Scientist: The target is adenosylmethionine decarboxylase from Bradyrhizobium, possibly just one domain, and the binder is a nanobody.

Target: MTIDNEKEAPPALSSGATHMLIELWGAKNLDDPAIAEDAIRKAISAARATLLHLHVHKFCPGHGVSAIALLAESHITLHTWPERSYAAADVFVCGNSDPASAVPVLVEAFQPEQSDVRSFRRGVSIEPTR

Starting nanobody: DVQLVESGGGLVQAGGSLRLSCAASGFTFHEVYNYWGRQAPGKGREWVSGISIDDGRPAYASSVKGRFTISRDNAKNTLYLQMNNLKPEDTALYYCVKIVADNAGPPYEESINLYWGQGTQVTVSS

Here is the predicted structure of the unmutated complex.
């Protein structure tokens, strides 16, 4: 085993993925599938991802939207609950994507009173803590 | 103790120019994205322009593309927005936002925090 000057994670870490979980509390515009679609398309562009397929499902009036964007780099999803002023989104991308750039698009489209964003690295090796 | 302070707003005639600045104090975090938003009277907020810290790539809302330029001075840790050919429709409170990754807690997990400035008023008279 070689210990090297590795400040950068190996390409396998850049071939791993970033999974962002986005909570939008006190949000607006949650019952309009056109706004959801536009926000998702802009988020994909901001993250430098490539759209393969987008499906937007509108529930009964007042009950929100569920959307999934299949990307070459993985996916973006959005689920809204207008009755609770809440939306949940996730951005799961690999490669040279920029998922943090999707956050302002979603925040400004849905104008939450509070957002909570957590980011996880996926598909990376975890070294033992010996 | 983290503060973002915008400056450079004011009253300008249509066709004029302004340069907004956003200076940060108490900031030592890992910034990942900076952007400008605006809020016109009686309207919702609108994203205007952003820049990824990683590669410096700018992005613009279609309503301002070609007229506004976002930039960042790394030595001064200051975000700028050069606004040219201003129109009355550009009248708004302009605020800066910095998106910061905080690597506290379990490995491979980050909190992504947004820090907001209070804004600087831009008024474009016809």
């Amino acid at each position: 085993m070689t210990i090297d000057n590795e400040k950068e994670a190996p390409p396998a870490l850049s071939s791993g993925a970033t999974h962002m979980l986005i909570e939008l509390w006190g949000a607006k515009n949650l019952d309009d599938p056109a706004i959801a679609e536009d926000a998702i398309r802009k988020a994909i562009s901001a993250a430098r991802a490539t759209l393969l397929h987008l499906h937007v499902h509108k529930f009964c009036p007042g009950h929100g939207v569920s959307a999934i964007a299949l990307l070459a780099e993985s996916h973006i999803t959005l689920h809204t609950w207008p009755e609770r002023s809440y939306a949940a989104a996730d951005v799961f991308v690999c490669g040279n994507s920029d998922p943090a750039s999707a956050v302002p698009v979603l925040v400004e489209a849905f104008q939450p009173e509070q957002s909570d964003v957590r980011s996880f690295r996926r598909g990376v090796s975890i070294e033992p803590t010996r | 103790d983290v503060q973002l302070v915008e400056s450079g707003g004011g009253l300008v005639q249509a066709g004029g120019s302004l340069r907004l600045s956003c200076a940060a104090s108490g900031f030592t975090f890992h910034e990942v994205y900076n952007y400008w938003g605006r809020q016109a009277p009686g309207k919702g907020r609108e994203w205007v322009s952003g820049i990824s810290i990683d590669d410096g790539r700018p992005a613009y809302a279609s309503s301002v593309k070609g007229r506004f330029t976002i930039s960042r001075d790394n030595a001064k840790n200051t975000l700028y927005l050069q606004m040219n050919n201003l129109k009355p429709e550009d009248t708004a409170l302009y605020y800066c936002v910095k998106i910061v990754a905080d690597n506290a807690g379990p490995p491979y997990e980050e909190s992504i925090n947004l820090y907001w400035g209070q804004g600087t008023q831009v008024t474009v008279s016809s």

Where does it sit?

Colleague: On the target's helix around Pro104 and the strand from Ser115 to Arg121. Numbering runs sequentially along each chain, not by an antibody scheme. All structures and binding changes here are computed, not measured in a lab.

Scientist: What do the nanobody changes N34E, N103P and E110S do?

Colleague: Neither asparagine has a steady target contact, while Glu110 pairs backbones with the target's Ser119. The mutant is a much poorer predicted binder. Ser110 adds a hydrogen bond to Ser119, but the nanobody's Tyr108 loses the target's Arg121. CDR3 may shift along the strand, though no single change can be blamed.

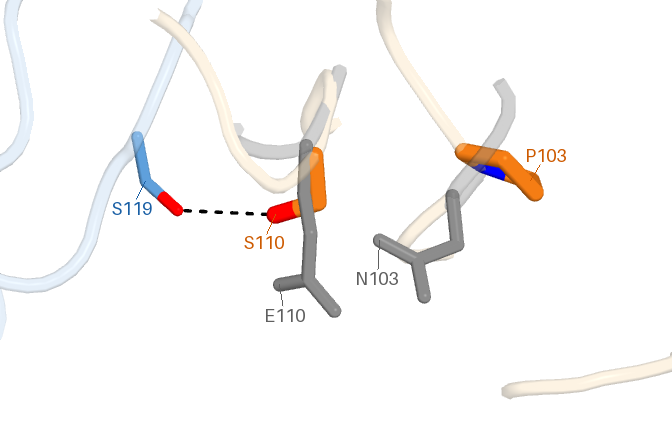
E110S and N103P with the target's Ser119, showing old side chains in gray, new ones in orange and target residues in blue. Each close-up shows one of several predicted models, with close polar atoms joined by dashes; the description keeps to bonds found in a majority of the models.

Scientist: And S111L with L114V, in CDR3?

Colleague: Ser111 grazes the target's Val117, and Leu114 rests on its Val107. The modelled interaction gets far weaker. No reliable pose emerges, so contacts can't explain why.

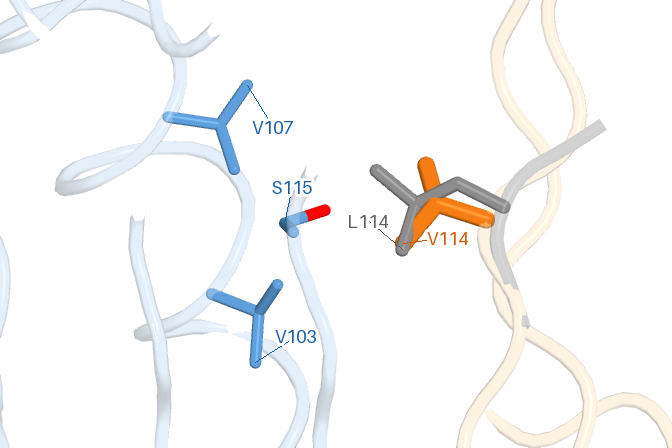
L114V with the target's Val103, Val107 and Ser115.

Scientist: How does V32I fare in CDR1?

Colleague: Val32 lies against the target's Ala100. This mutant is a better predicted binder and becomes the baseline. Ile32 keeps that contact, and its extra carbon may fill the space more snugly.

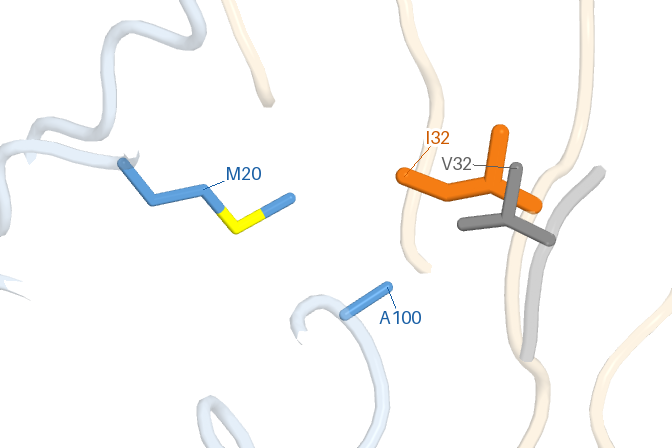
V32I with the target's Met20 and Ala100.

Scientist: What about S52F, E109D and L114Y?

Colleague: Ser52 hydrogen-bonds to the target's Asp98, Glu109 leans on its Phe120, and Leu114 on its Val107. Together they give a much poorer predicted binder, with no trustworthy pose. Two new aromatic rings might crowd the interface, but that is conjecture.

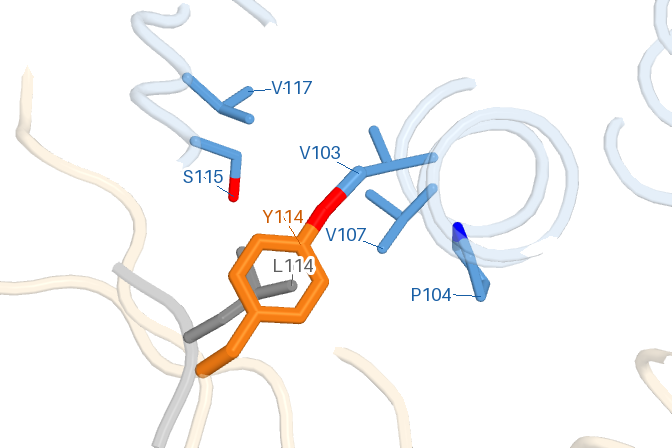
L114Y with the target's Val103, Pro104, Val107, Ser115 and Val117.

Scientist: Suppose we make Y35L and E109Q?

Colleague: Tyr35 touches the target's Pro104 and hydrogen-bonds to its Glu108, while Glu109 meets its Phe120. The modelled interaction weakens. Gln109 retains Phe120, but Leu35 reaches only Pro104, and the nanobody's Arg45 loses its salt bridge to Glu108. Poorer pairing of that carboxylate is a plausible cause.

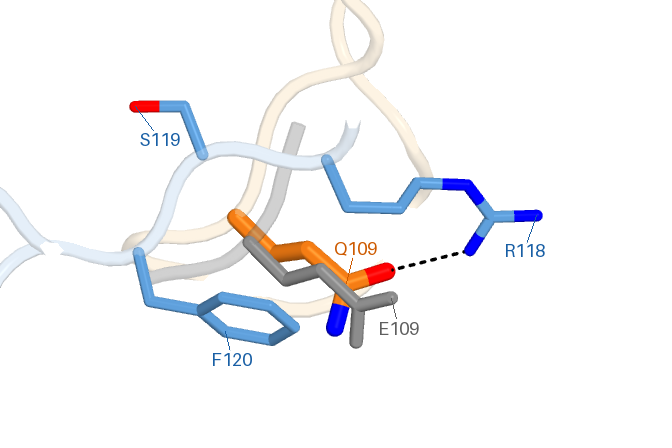
E109Q with the target's Arg118, Ser119 and Phe120.

Scientist: What happens with R57Y and S111R?

Colleague: Arg57 in CDR2 presses against the target's like-charged Arg48, and Ser111 now hydrogen-bonds to its Arg118. The modelled interaction gets stronger, making this the baseline. Tyr57 touches Arg48 without repulsion, and Arg111 forms a salt bridge with the target's Asp116, despite lying near Arg118. Either could help.

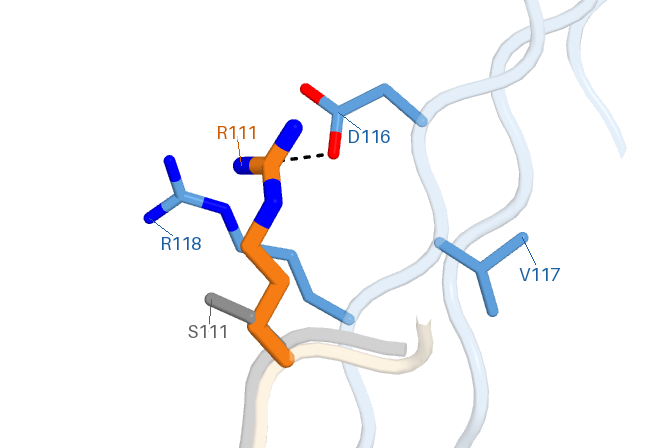
S111R with the target's Asp116, Val117 and Arg118.

Scientist: And Y57R with L114M?

Colleague: Tyr57 rests on the target's Arg48, and Leu114 here spans its Val103 and Val107. The result is a poorer predicted binder. The positive charges meet again, and Met114 touches only Val107, so repulsion, looser packing or both may be responsible.

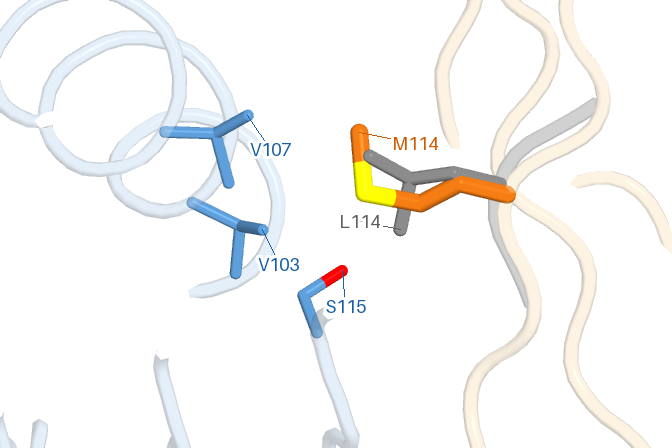
L114M with the target's Val103, Val107 and Ser115.

Scientist: How about Y57R with I99M and E110S?

Colleague: Tyr57 touches the target's Arg48, Ile99 in CDR3 covers its Val103 and Pro104, and Glu110 pairs with its Ser119. This is a better predicted binder, and all three changes enter the baseline. Ser110 keeps the backbone bond, Met99 also reaches the target's Ala100, and the nanobody's Trp47 gains the target's Val105. Broader helix coverage may outweigh the returning repulsion.

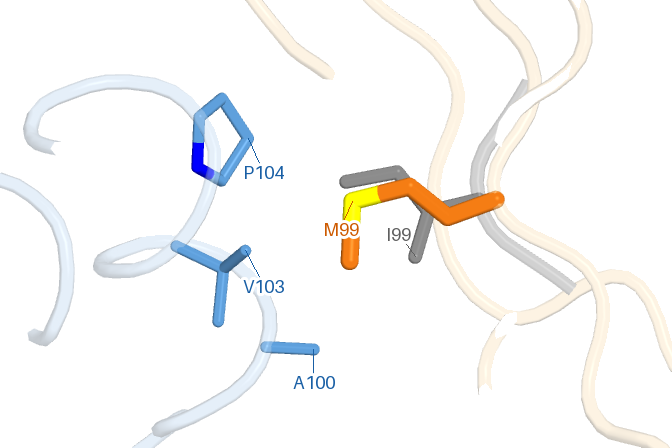
I99M with the target's Ala100, Val103 and Pro104.

Scientist: What do Y33F, Y35F and R111K give?

Colleague: Tyr33 sits on the target's Ser101 and Pro104, Tyr35 bonds to its Glu108, and Arg111 pairs with its Asp116. They give a weaker modelled interaction. Both rings still pack and Lys111 keeps the salt bridge, but Phe35 has no hydroxyl for Glu108. That loss is a suspect, though it isn't isolated.

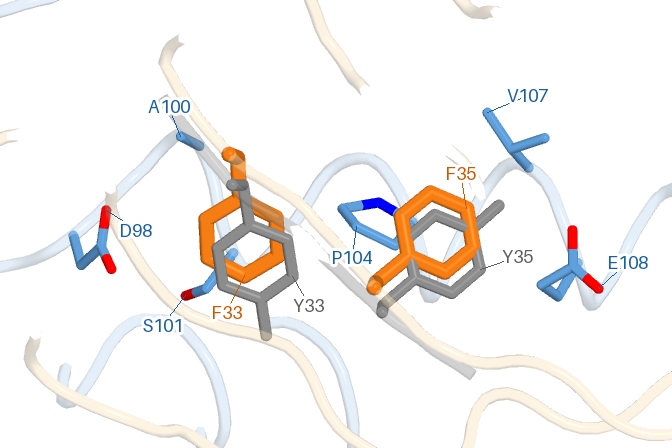
Y33F and Y35F with the target's Asp98, Ala100, Ser101, Pro104, Val107 and Glu108.

Scientist: And M99I alone?

Colleague: Met99 covers the target's Ala100, Val103 and Pro104. The mutant is a poorer predicted binder. Ile99 misses Ala100, and the nanobody's Trp47 loses Val105. This isolates methionine's contribution, which probably comes from its longer, flexible side chain fitting the helix.

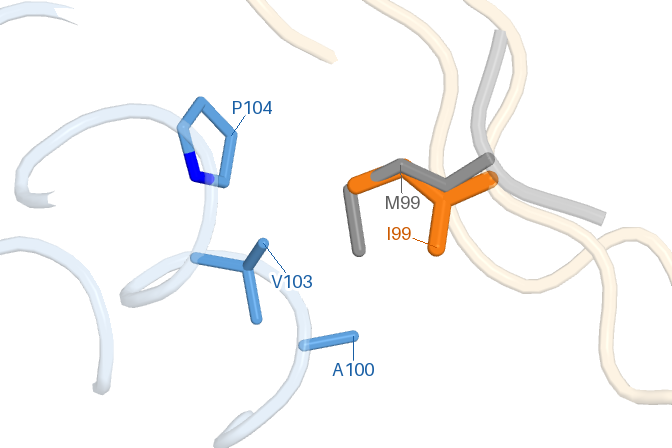
M99I with the target's Ala100, Val103 and Pro104.

Scientist: What does P107E do in CDR3?

Colleague: Pro107 has no lasting target contact. The modelled interaction is about the same, so the baseline stays. Glu107 only brushes the target's Arg121, while the nanobody's Tyr108 loses packing against Arg121 and Val124. An opposite charge nearby evidently needn't bring a net gain.

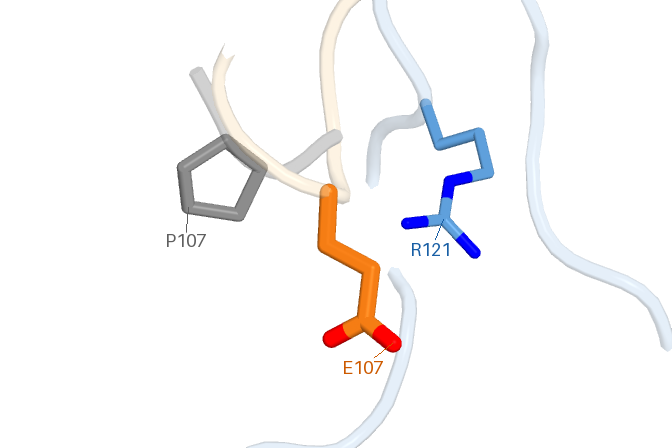
P107E with the target's Arg121.

Scientist: How do R57H, M99D and L114A fare?

Colleague: Arg57 abuts the target's Arg48, while Met99 and Leu114 cover the nonpolar face of its helix. The mutant is a far poorer predicted binder, without a dependable pose. Putting a charge on that face while shrinking leucine is plausibly costly.

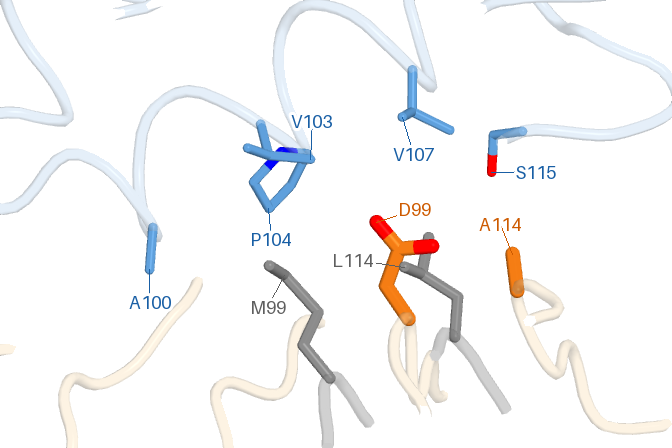
M99D and L114A laid onto the baseline's pose, with the target's Ala100, Val103, Pro104, Val107 and Ser115.

Scientist: What about M99I with I112V?

Colleague: Met99 lies on the helix, and Ile112 pairs backbones with the target's Val117 while touching Val117 and Ser119. The modelled interaction gets weaker. Val112 keeps the backbone bond but misses Ser119, and Ile99 again misses Ala100. Since M99I alone gives a poorer predicted binder, valine's share is unclear.

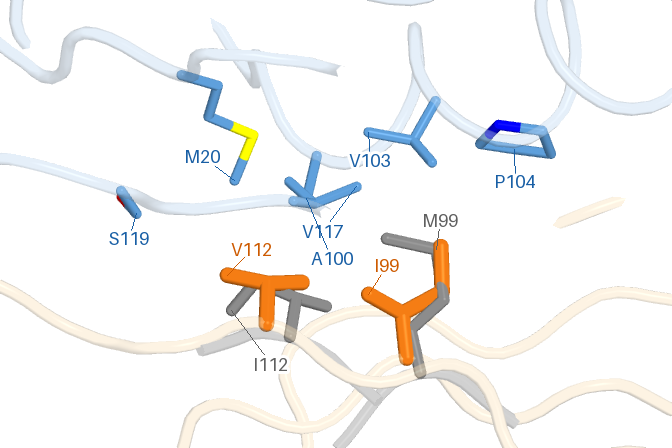
M99I and I112V with the target's Met20, Ala100, Val103, Pro104, Val117 and Ser119.

Scientist: And S52D in CDR2?

Colleague: Ser52 hydrogen-bonds to the target's Asp98. The mutant is a comparable predicted binder and isn't kept. Asp52 trades that bond for contact between like charges, and the contacts don't explain why this is tolerated.

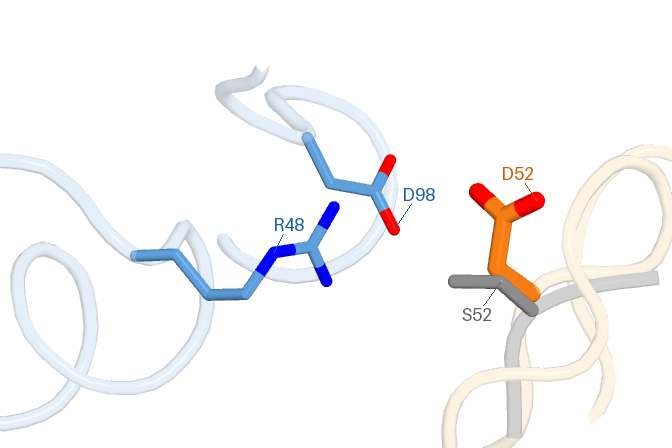
S52D with the target's Arg48 and Asp98.

Scientist: What comes of S110T?

Colleague: Ser110 pairs backbones with the target's Ser119. The modelled interaction is essentially unchanged, and serine stays. Thr110 makes the same bond, which needs no particular side chain, although the nanobody's Ile32 and Tyr108 lose some packing.

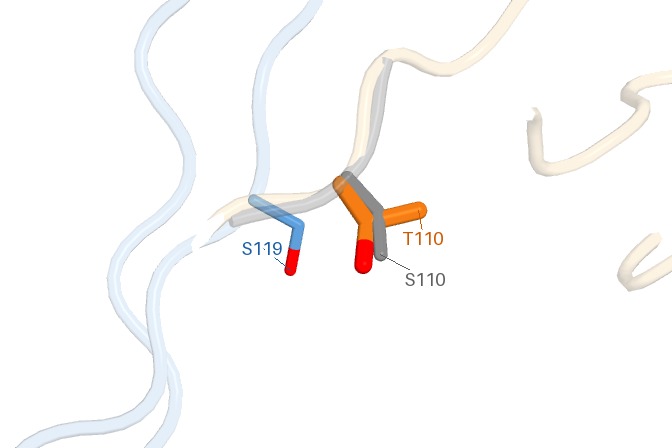
S110T with the target's Ser119.

Scientist: How about Y33H with R57D?

Colleague: Tyr33 touches the target's Ser101 and Pro104, and Arg57 crowds its Arg48. The modelled interaction gets stronger, and this becomes the baseline. His33 adds the target's Ala100 as Ile32 loses it, and the nanobody's Ala59 meets the target's Ala46. Asp57 hardly contacts Arg48, so any benefit there is probably relief of repulsion. Neither change is isolated.

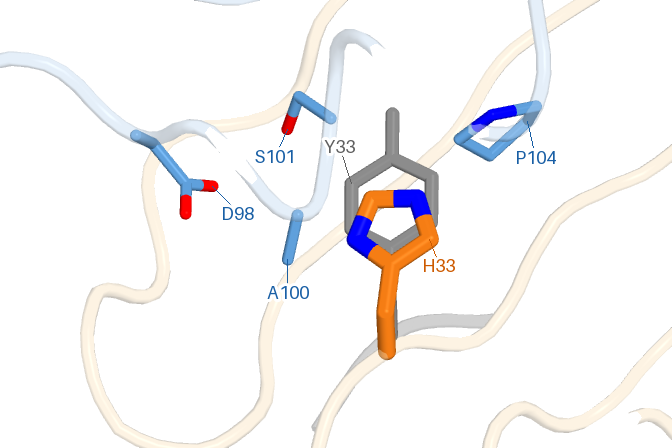
Y33H with the target's Asp98, Ala100, Ser101 and Pro104.

Scientist: And Y35E with Y108G?

Colleague: Tyr35 bonds to the target's Glu108, and the nanobody's Tyr108 lies on the target's Arg121 and Val124. This is a much poorer predicted binder. Glu35 puts like charge beside Glu108, which loses the nanobody's Arg45 and Trp47. Gly108 keeps its backbone bond to Arg121 but loses the packing. Both changes plausibly hurt.

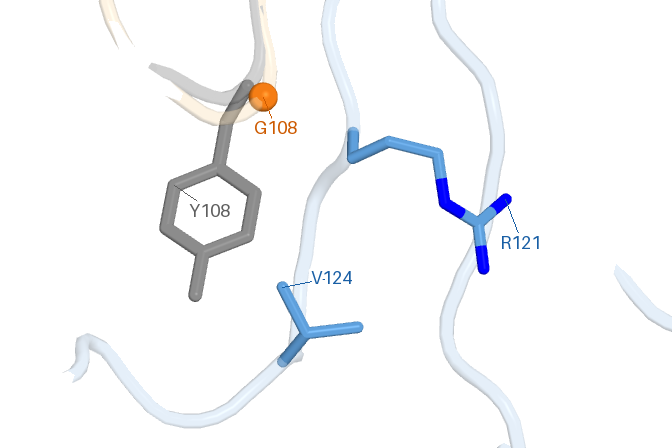
Y108G with the target's Arg121 and Val124.

Scientist: Which design comes out best?

Colleague: The one carrying V32I, Y33H, R57D, I99M, E110S and S111R. It is a far better predicted binder than the start, with a confidently modelled interface.

Final nanobody: DVQLVESGGGLVQAGGSLRLSCAASGFTFHEIHNYWGRQAPGKGREWVSGISIDDGDPAYASSVKGRFTISRDNAKNTLYLQMNNLKPEDTALYYCVKMVADNAGPPYESRINLYWGQGTQVTVSS

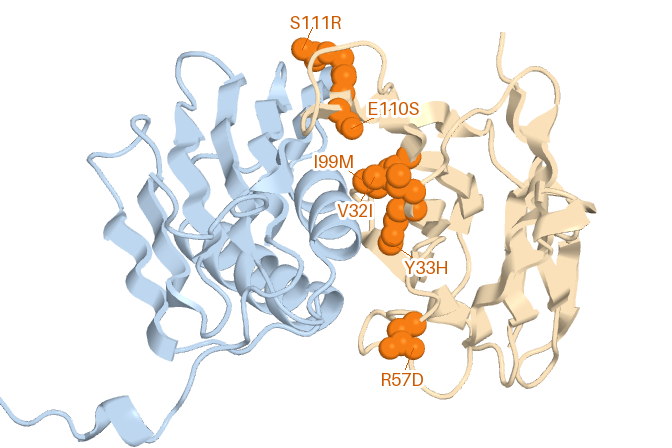
The final complex, with the target pale blue, the nanobody pale orange and side chains differing from the start as orange spheres.

Scientist: So what does this target want?

Colleague: The predictions favor nonpolar cover for its Ala100, Val103, Pro104 and Val107, with methionine at nanobody position 99 and leucine at 114. Every mutant replacing that leucine is a poorer predicted binder, though always with other changes. The target's Glu108 suits hydrogen-bond donors and positive charge, supplied by the nanobody's Tyr35, Tyr95 and Arg45.

Along the target's strand, they favor backbone pairing from nanobody Tyr108, Ser110 and Ile112, with threonine also tolerated at 110. More tentatively, they favor a positive side chain at 111 facing the target's Asp116, and no positive charge at 57 beside its Arg48. They argue against removing Tyr35's hydroxyl, putting acids against the helix, or combining small replacements at the large packing positions.